# Reading an antibody interface on a WYL domain

Let's begin with a lysine. It sits just ahead of a pair of glycines in our target, a WYL domain-containing protein from Paenibacillus, and both chains of our antibody Fv reach toward it.

The target sequence: MEKLLGQVIEIIYEDKAGNITQRRIEVLGLKGGLLRAGCLATGSPRMFRVERILAWQPVKGRRAG

The starting design: VH: EVQLVQSGAEVKKPGESLRISCKGSGYNFIKANTEWVRQMPGKGLEWMGDILAFFDVITYSPSFQGHVTISADKSISTAYLQWSSLKASDTAMYYCARSAVSDDEYESYWGQGTLVTVSS VL: DIVMTQTPLSLPVTPGEPASISCKSSQSLYDPYIGENALTWYLQKPGQSPQLLIYWASNRASGVPDRFSGSGSGTDFTLKISRVEAEDVGVYYCQNLLQDPITFGQGTKLEIK

Predicted structure:
């Protein structure tokens, strides 16, 4: 079960142009088919369409604690 | 075509358990929010909570936290709403709805509703 | 919780006349992540499930006639029907889609006089 809100995860994302990127994001919201992300290290978009997220995982190394 | 098909009407007694279902088709069930909405007889719409199976995230309205259980079976694209002990006040119509963004438009499709009647 | 307040709660209308429904939220519904106001409007016709009319305050859902329009921002929103038809009878709900818990207005019952 989970409390994904507030956690940092990695996602594989396909944008409208078909470019596939890996991103590290803080999850702020999951509603209406959208993932709202907080404080990114880069100027990356802060909203992601869930249907374009190909895969996700918890941030590695953080789970060793 | 997007469809949400809910299980049939139920007539129950207080204290009994119940699980009703909502099967989605024509879309990627796992990546859409499936919401549950209550409508008591003659009353308005009340959001109960939702599930986004891709992340295994379930969110409850505070009014329903601890009173119902929302779950899903990804393998059959089905969401569930469950009571362990029904009350007469649970008598209502229950809708499931799919919400998602598709082609940069917000979409919301609703099931036909499941009437639950709880009476002594 | 965001409280959604609709007025009027009952709206008798003569066919062919305009109708207007107000929805006020207890706090702003502007969502900076999408750049839109996270407010939806639904119609529930007698004996039917709710159907989406307007999303993000002003966008008509697919298949919705252009006599329906939504406007407003922040805390004040309006649904307008330019010319009411018999098929428009039912209960209209606004909905906060900004944050949990998702909340609906009380509903506005539109009836033909």
């Amino acid at each position: 079960m989970e409390k994904l809100l507030g956690q940092v995860i990695e996602i594989i994302y396909e944008d409208k142009a078909g470019n596939i990127t890996q991103r590290r994001i803080e999850v702020l919201g999951l509603k209406g088919g959208l993932l709202r992300a907080g404080c990114l290290a880069t100027g990356s978009p802060r909203m992601f369409r869930v249907e374009r997220i190909l895969a996700w995982q918890p941030v590695k190394g953080r789970r060793a604690g | 075509e997007v469809q949400l098909v809910q299980s049939g009407a139920e007539v129950k007694k207080p204290g009994e358990s119940l699980r009703i279902s909502c099967k989605g088709s024509g879309y990627n069930f796992i990546k859409a929010n499936t919401e549950w909405v209550r409508q008591m007889p003659g009353k308005g719409l009340e959001w109960m909570g939702d599930i986004l199976a891709f992340f295994d995230v379930i969110t409850y309205s505070p009014s329903f936290q601890g009173h119902v259980t929302i779950s899903a079976d990804k393998s059959i694209s089905t969401a569930y709403l469950q009571w362990s002990s029904l009350k007469a006040s649970d008598t209502a119509m229950y809708y499931c709805a799919r919400s998602a963004v598709s082609d940069d438009e917000y979409e919301s499709y609703w099931g036909q509703g499941t009437l639950v009647t709880v009476s002594s | 919780d965001i409280v959604m307040t609709q007025t009027p709660l009952s709206l008798p209308v003569t066919p062919g006349e305009p109708a207007s429904i107000s929805c006020k939220s207890s706090q702003s519904l502007y969502d900076p992540y999408i750049g839109e106001n996270a407010l939806t409007w639904y119609l529930q016709k007698p004996g039917q499930s709710p159907q989406l009319l307007i999303y993000w305050a002003s966008n008509r859902a697919s298949g919705v006639p252009d006599r329906f329009s939504g406007s407003g921002s922040g805390t004040d929103f309006t649904l307008k029907i330019s010319r009411v038809e018999a098929e428009d009878v039912g209960v209209y709900y606004c909905q906060n889609l900004l944050q949990d818990p998702i909340t609906f207005g009380q509903g506005t019952k539109l009836e033909i006089k």

Every structure and binding effect here is computed rather than measured, and may be mistaken. Numbering runs sequentially along each chain, and I call the antibody's residues heavy or light.

Our lysine is target K31, which starts out in salt bridges with heavy D50 and light D100. Heavy N33 and heavy V101 hydrogen-bond to the backbone of the glycine turn. Nearby, heavy F54 and F55 rest on a hydrophobic patch around target W56, while light D31 and Y33 meet target R36. This design is our current lead.

## 1. Heavy N33K/V101D with light D31S

In the prediction, heavy N33K/V101D with light D31S appears highly detrimental to binding. The original heavy residues hydrogen-bond to the target's glycine turn, and light D31 pairs with target R36. The variant has no reliable placement on the target. New charges may suit that turn poorly, but we cannot separate the three substitutions.

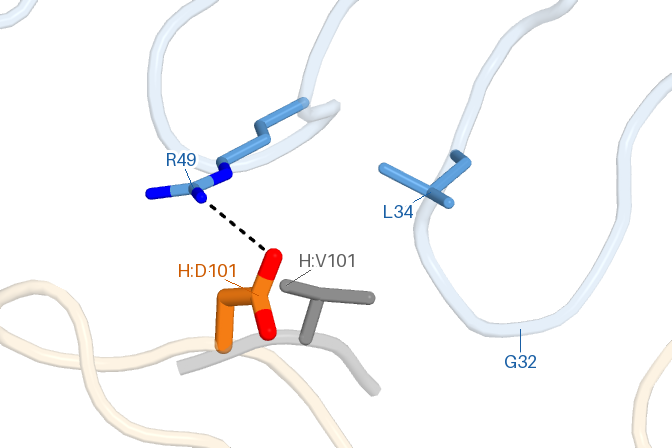
Heavy V101D, with the old side chain in gray, the new one in orange, and target G32, L34 and R49 in blue. Only one of the repeated predictions is pictured each time, with dashes for its possible hydrogen bonds; the text counts only contacts that most of the models share.

## 2. Heavy D50A/S99T with light D100Y

Heavy D50A/S99T with light D100Y appears to impair predicted binding severely. The aspartates that pair with target K31 are gone, while heavy S99 only grazes the turn to begin with. No dependable complex emerges. Leaving the lysine without acidic partners is a plausible cause, though not an isolated one.

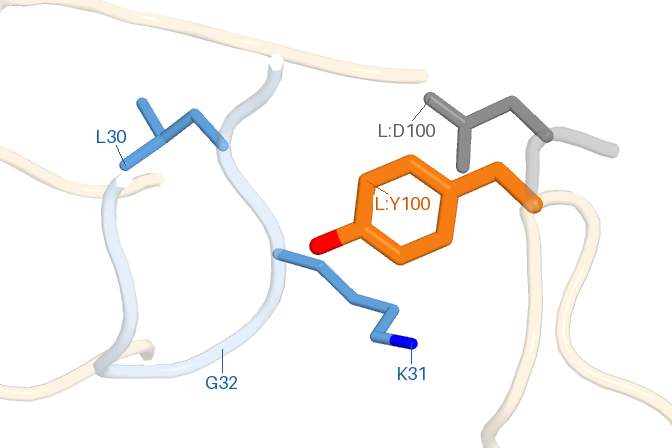
Light D100Y beside target L30, K31 and G32.

## 3. Heavy D50G/D56L/D104S

Given heavy D50G/D56L/D104S, the antibody is expected to bind less readily. Heavy G50 cannot keep the salt bridge to target K31, and heavy S104 gives up those to target K16 and R49. Heavy position 56 stays marginal, and heavy V57 slips off target L30. Lost charge pairing may explain the decline, and we keep the starting design.

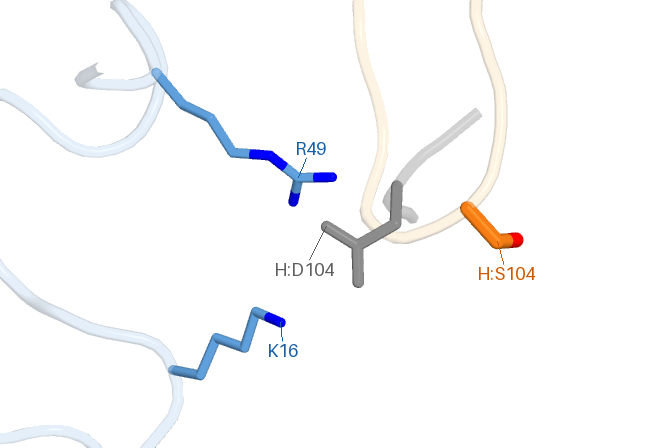
Heavy D104S with target K16 and R49.

## 4. Heavy T59I/V101I with light Y33W

When heavy T59I/V101I and light Y33W are modeled, the complex is stabilized, and this becomes the current lead. Light W33 keeps the tyrosine's contacts with target L28, R36 and R46 and adds P45 and M47. Heavy I101 behaves much as the valine does, and heavy I59 brushes target E2 and L5.

Elsewhere, heavy F54 gains target V50, while heavy D104 releases target K16 and light I102 leaves target K31. The broader ring is an attractive explanation, but the credit belongs to the set.

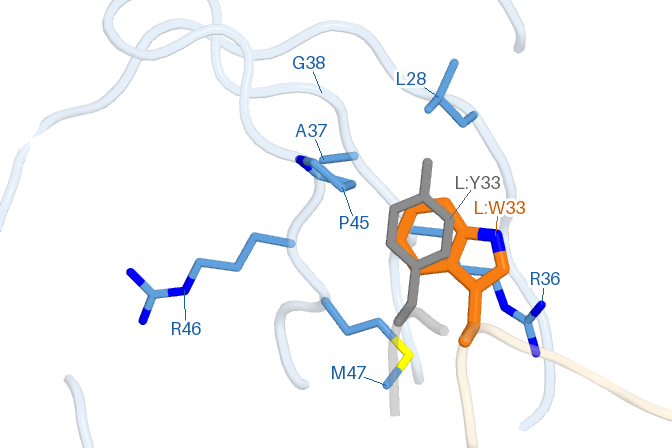
Light Y33W among target L28, R36, P45, R46 and M47.

## 5. Heavy V57A with light Q99S

Heavy V57A with light Q99S appears beneficial to predicted binding, and both pass into the current lead. Yet the alanine only skims target L4 and L30, where the valine sits snugly, and light position 99 has no lasting contact before or after. Heavy D50 even loses its salt bridge to target K31. The contacts do not explain this gain.

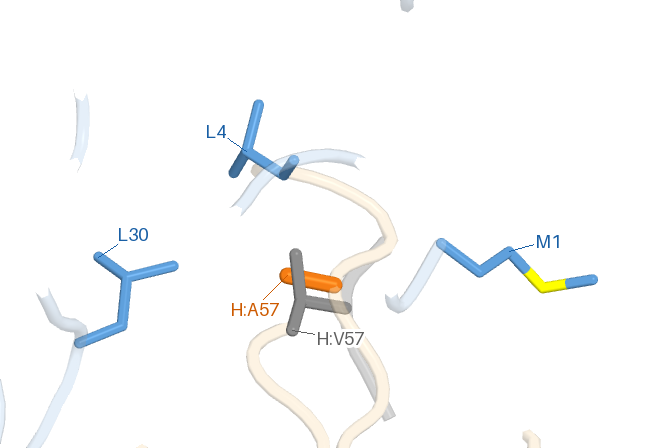
Heavy V57A near target M1, L4 and L30.

## 6. Heavy N33L/F54L with light D31Y

Heavy N33L/F54L with light D31Y appears to weaken modeled binding greatly. Leucine cannot reproduce the side-chain hydrogen bonds of heavy N33, the heavy F54 ring is removed from target V50, I53, A55 and W56, and tyrosine offers target R36 no charge. Any of these could matter, and the variant finds no trustworthy position to help us decide.

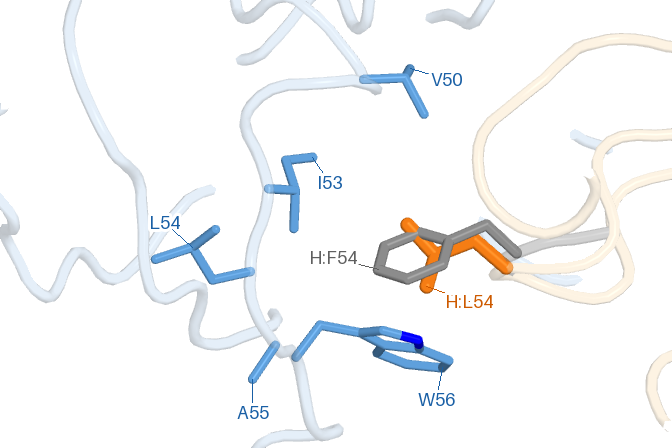
Heavy F54L against target V50, I53, A55 and W56.

## 7. Heavy I101T

With heavy I101T alone, the antibody is predicted to bind far less readily. The isoleucine lies against target K31, G32 and L34. Threonine keeps L34 and the backbone hydrogen bond to G32, and even adds hydrogen bonds to target G32 and R49, but loses the close fit against K31 and G32. I infer that nonpolar coverage of this turn is worth more than extra polar contacts.

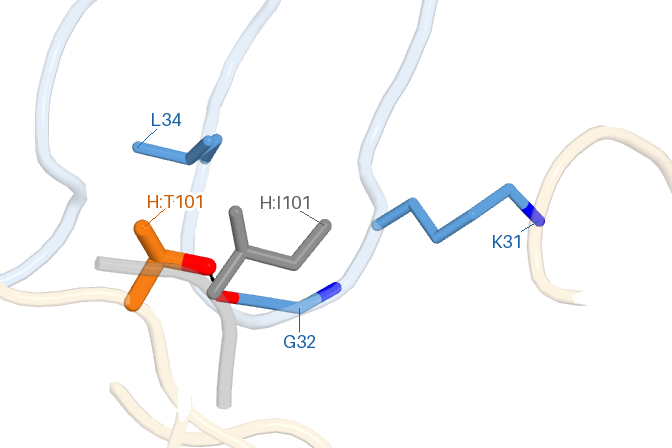
Heavy I101T beside target K31, G32 and L34.

## 8. Heavy A100G

When heavy A100G is modeled, the complex is destabilized. Either residue hardly reaches target G32, so look at the neighbors. Heavy N33 loses its packing with target K31 and its hydrogen bond to G32, and heavy I101 loosens from G32. Heavy D104 regains salt bridges to target K16 and R49, evidently without compensating. Glycine may leave this loop too flexible.

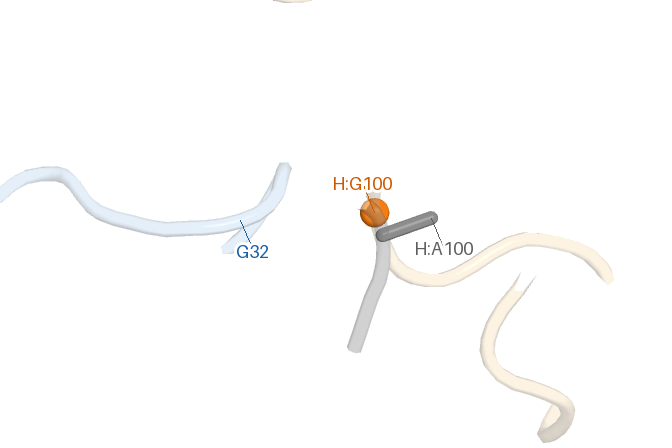
Heavy A100G next to target G32.

## 9. Heavy N33M/F55W

Heavy N33M/F55W appears strongly detrimental to computed binding, and no convincing arrangement is found. In the current lead, heavy F55 nestles among target L4, L30, L35, V50 and W56, where tryptophan may be too large. But methionine also lacks the amide with which heavy N33 holds the turn, so either substitution could be responsible.

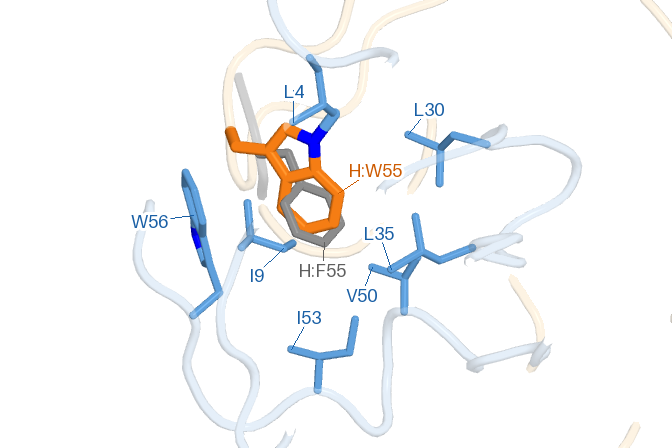
Heavy F55W among target L4, L30, L35, V50 and W56.

## 10. Heavy F55L/I58L with light D31Y

Heavy F55L/I58L with light D31Y appears to damage predicted binding badly. These substitutions shrink the residue in the hydrophobic patch, reshape the one against target M1, and remove the acidic partner of target R36. The resulting complex is too uncertain to read. Poorer filling and lost charge pairing are both reasonable suspects.

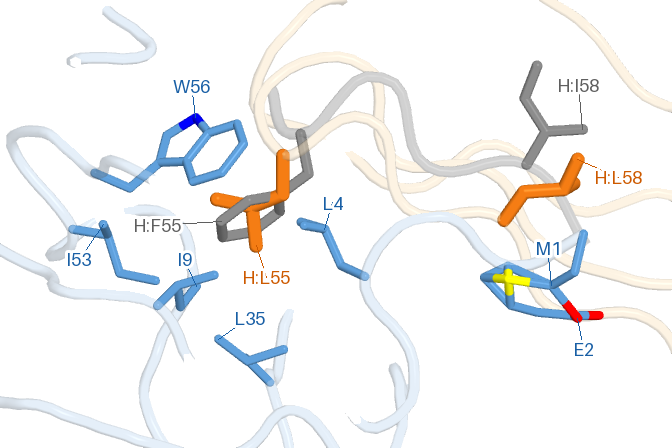
Heavy F55L/I58L with target M1, L4, L35 and W56.

## 11. Heavy A100I

Carrying heavy A100I, the antibody is expected to bind much less readily. Notice that isoleucine makes more contact, pressing on target G33 and L34 where alanine just grazes G32. Its bulk may strain the fit at the turn. Since glycine also fares worse, alanine seems to balance small size with backbone restraint.

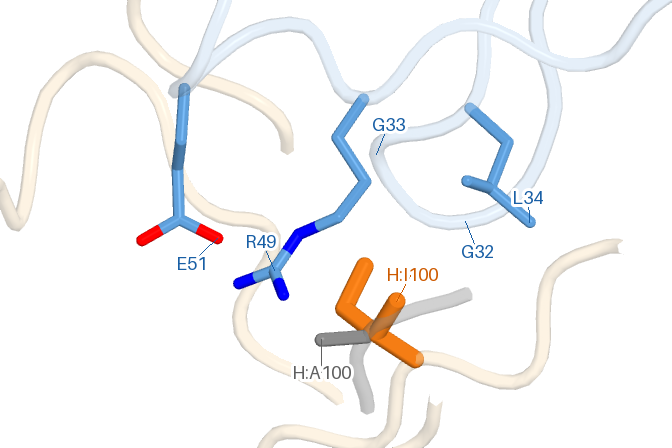
Heavy A100I near target G32, G33 and L34, with the old binder laid onto the new pose.

## 12. Light L97G

When light L97G is modeled, the complex is essentially unaffected. Leucine and glycine alike make only glancing contact with target K31, which suggests that this side chain contributes little to the interface. The current lead keeps its leucine.

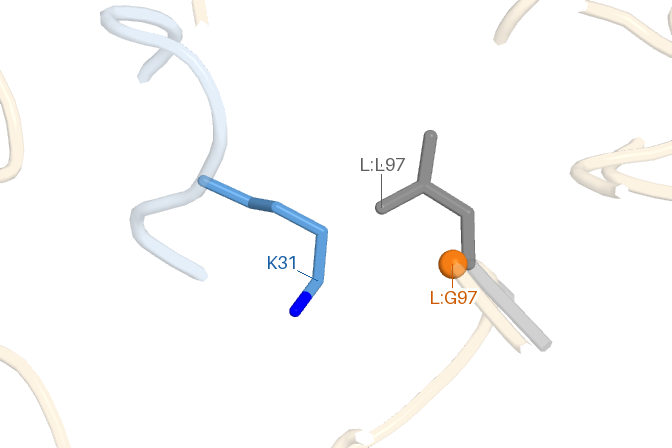
Light L97G near target K31.

## 13. Heavy N33R/I59V

Heavy N33R/I59V appears very detrimental to predicted binding. Arginine hydrogen-bonds to the backbone of target L30 but abandons the asparagine's hold on K31, G32 and G33. Heavy V59 settles against target M1, and light L98 gains a hydrogen bond to target K31. Meanwhile, heavy F55 loses target L35 and light W33 loses target R46. The long arginine may disturb the wider fit, although it is not tested alone.

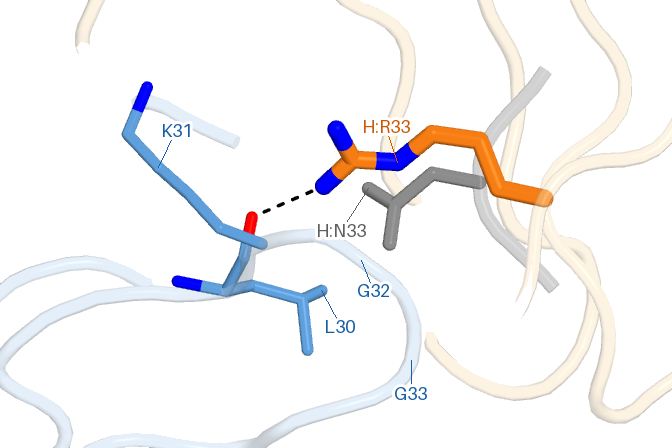
Heavy N33R at target L30, K31, G32 and G33.

## 14. Light I34L

Light I34L appears to have no real effect on modeled binding. Isoleucine lightly brushes target R36 and M47, while leucine sits more firmly on M47. This position seems to accept either hydrophobic shape, and the substitution is not carried forward.

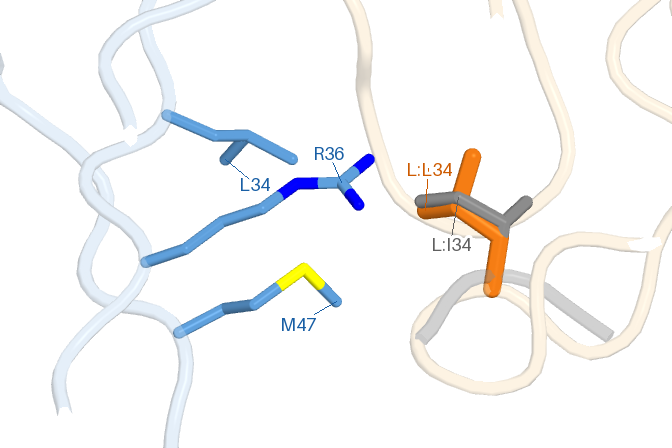
Light I34L beside target L34, R36 and M47.

## 15. Light W33R

With light W33R, the antibody is predicted to bind far less readily. Arginine still lies along target R36, P45 and M47, but loses L28 and R46 and brings a positive charge close to R36. Heavy N33 also loosens from target K31. Salt bridges return at heavy D50 and D104 without rescuing the variant. Charge repulsion and the loss of a flat aromatic face probably both count.

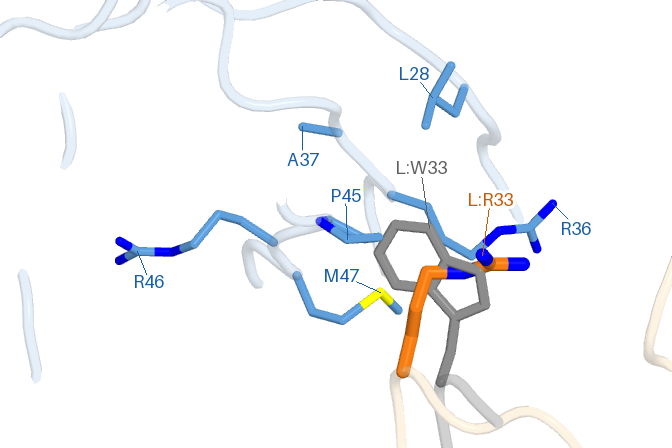
Light W33R among target L28, R36, P45, R46 and M47.

## 16. Heavy A57Y

When heavy A57Y is modeled, the complex is about as stable as before. Tyrosine settles onto target L4, L5 and L30, a surface alanine scarcely reaches, and heavy D50 regains its salt bridge to target K31. So there seems to be room for a ring here, but no net reward. The alanine stays.

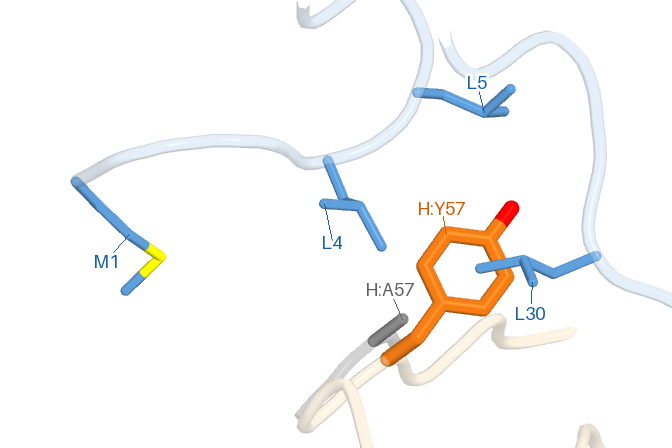
Heavy A57Y with target M1, L4, L5 and L30.

## 17. Heavy L52V

Heavy L52V appears beneficial to predicted binding and joins the current lead. Valine keeps the contact with target L30 and gives up V50, while heavy D50 recovers its salt bridge to target K31. Perhaps the shorter side chain lets the loop seat better. That bridge also returns in variants that bring no gain, so it is unlikely to be the whole explanation.

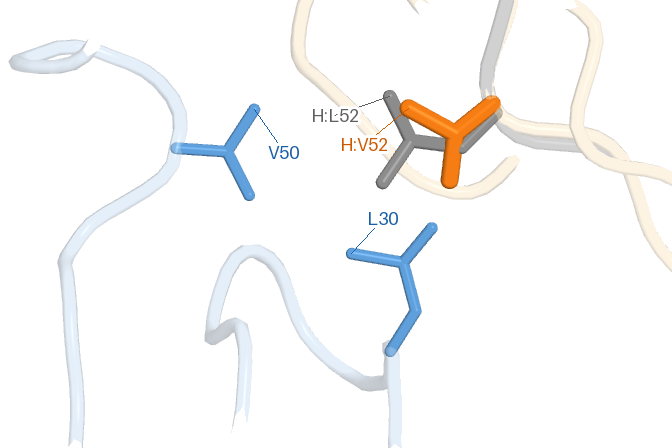
Heavy L52V beside target L30 and V50.

## What this target wants

The best design overall carries heavy L52V/V57A/T59I/V101I and light Y33W/Q99S. It is predicted to bind far better than the starting design, with a confidently modeled interface.

Its sequence: VH: EVQLVQSGAEVKKPGESLRISCKGSGYNFIKANTEWVRQMPGKGLEWMGDIVAFFDAIIYSPSFQGHVTISADKSISTAYLQWSSLKASDTAMYYCARSAISDDEYESYWGQGTLVTVSS VL: DIVMTQTPLSLPVTPGEPASISCKSSQSLYDPWIGENALTWYLQKPGQSPQLLIYWASNRASGVPDRFSGSGSGTDFTLKISRVEAEDVGVYYCQNLLSDPITFGQGTKLEIK

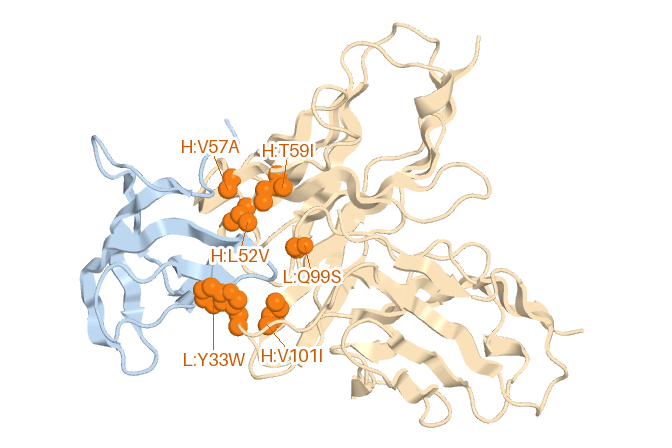
The whole final complex, with the target in pale blue, the binder in pale orange, and side chains that differ from the start as orange spheres.

So let's return to our lysine. The predictions favor acidic partners for target K31, at light D100 and heavy D50, although the heavy bridge comes and goes. For the adjoining glycine turn, they favor a hydrogen-bonding asparagine at heavy 33, alanine at heavy 100 and a branched hydrophobic residue at heavy 101.

On the hydrophobic patch, they favor phenylalanines at heavy 54 and 55, with a compact valine at heavy 52. Around target R36, they favor aspartate at light 31 and a broad aromatic ring at light 33. Remember that the evidence for the asparagine, the phenylalanines and the aspartates comes only from combined substitutions.

Heavy 57, light 34 and light 97 tolerate the alternatives tried. What the predictions warn against is arginine facing target R36, a polar side chain at heavy 101, and either glycine or bulk at heavy 100, even when the substitution brings new contacts.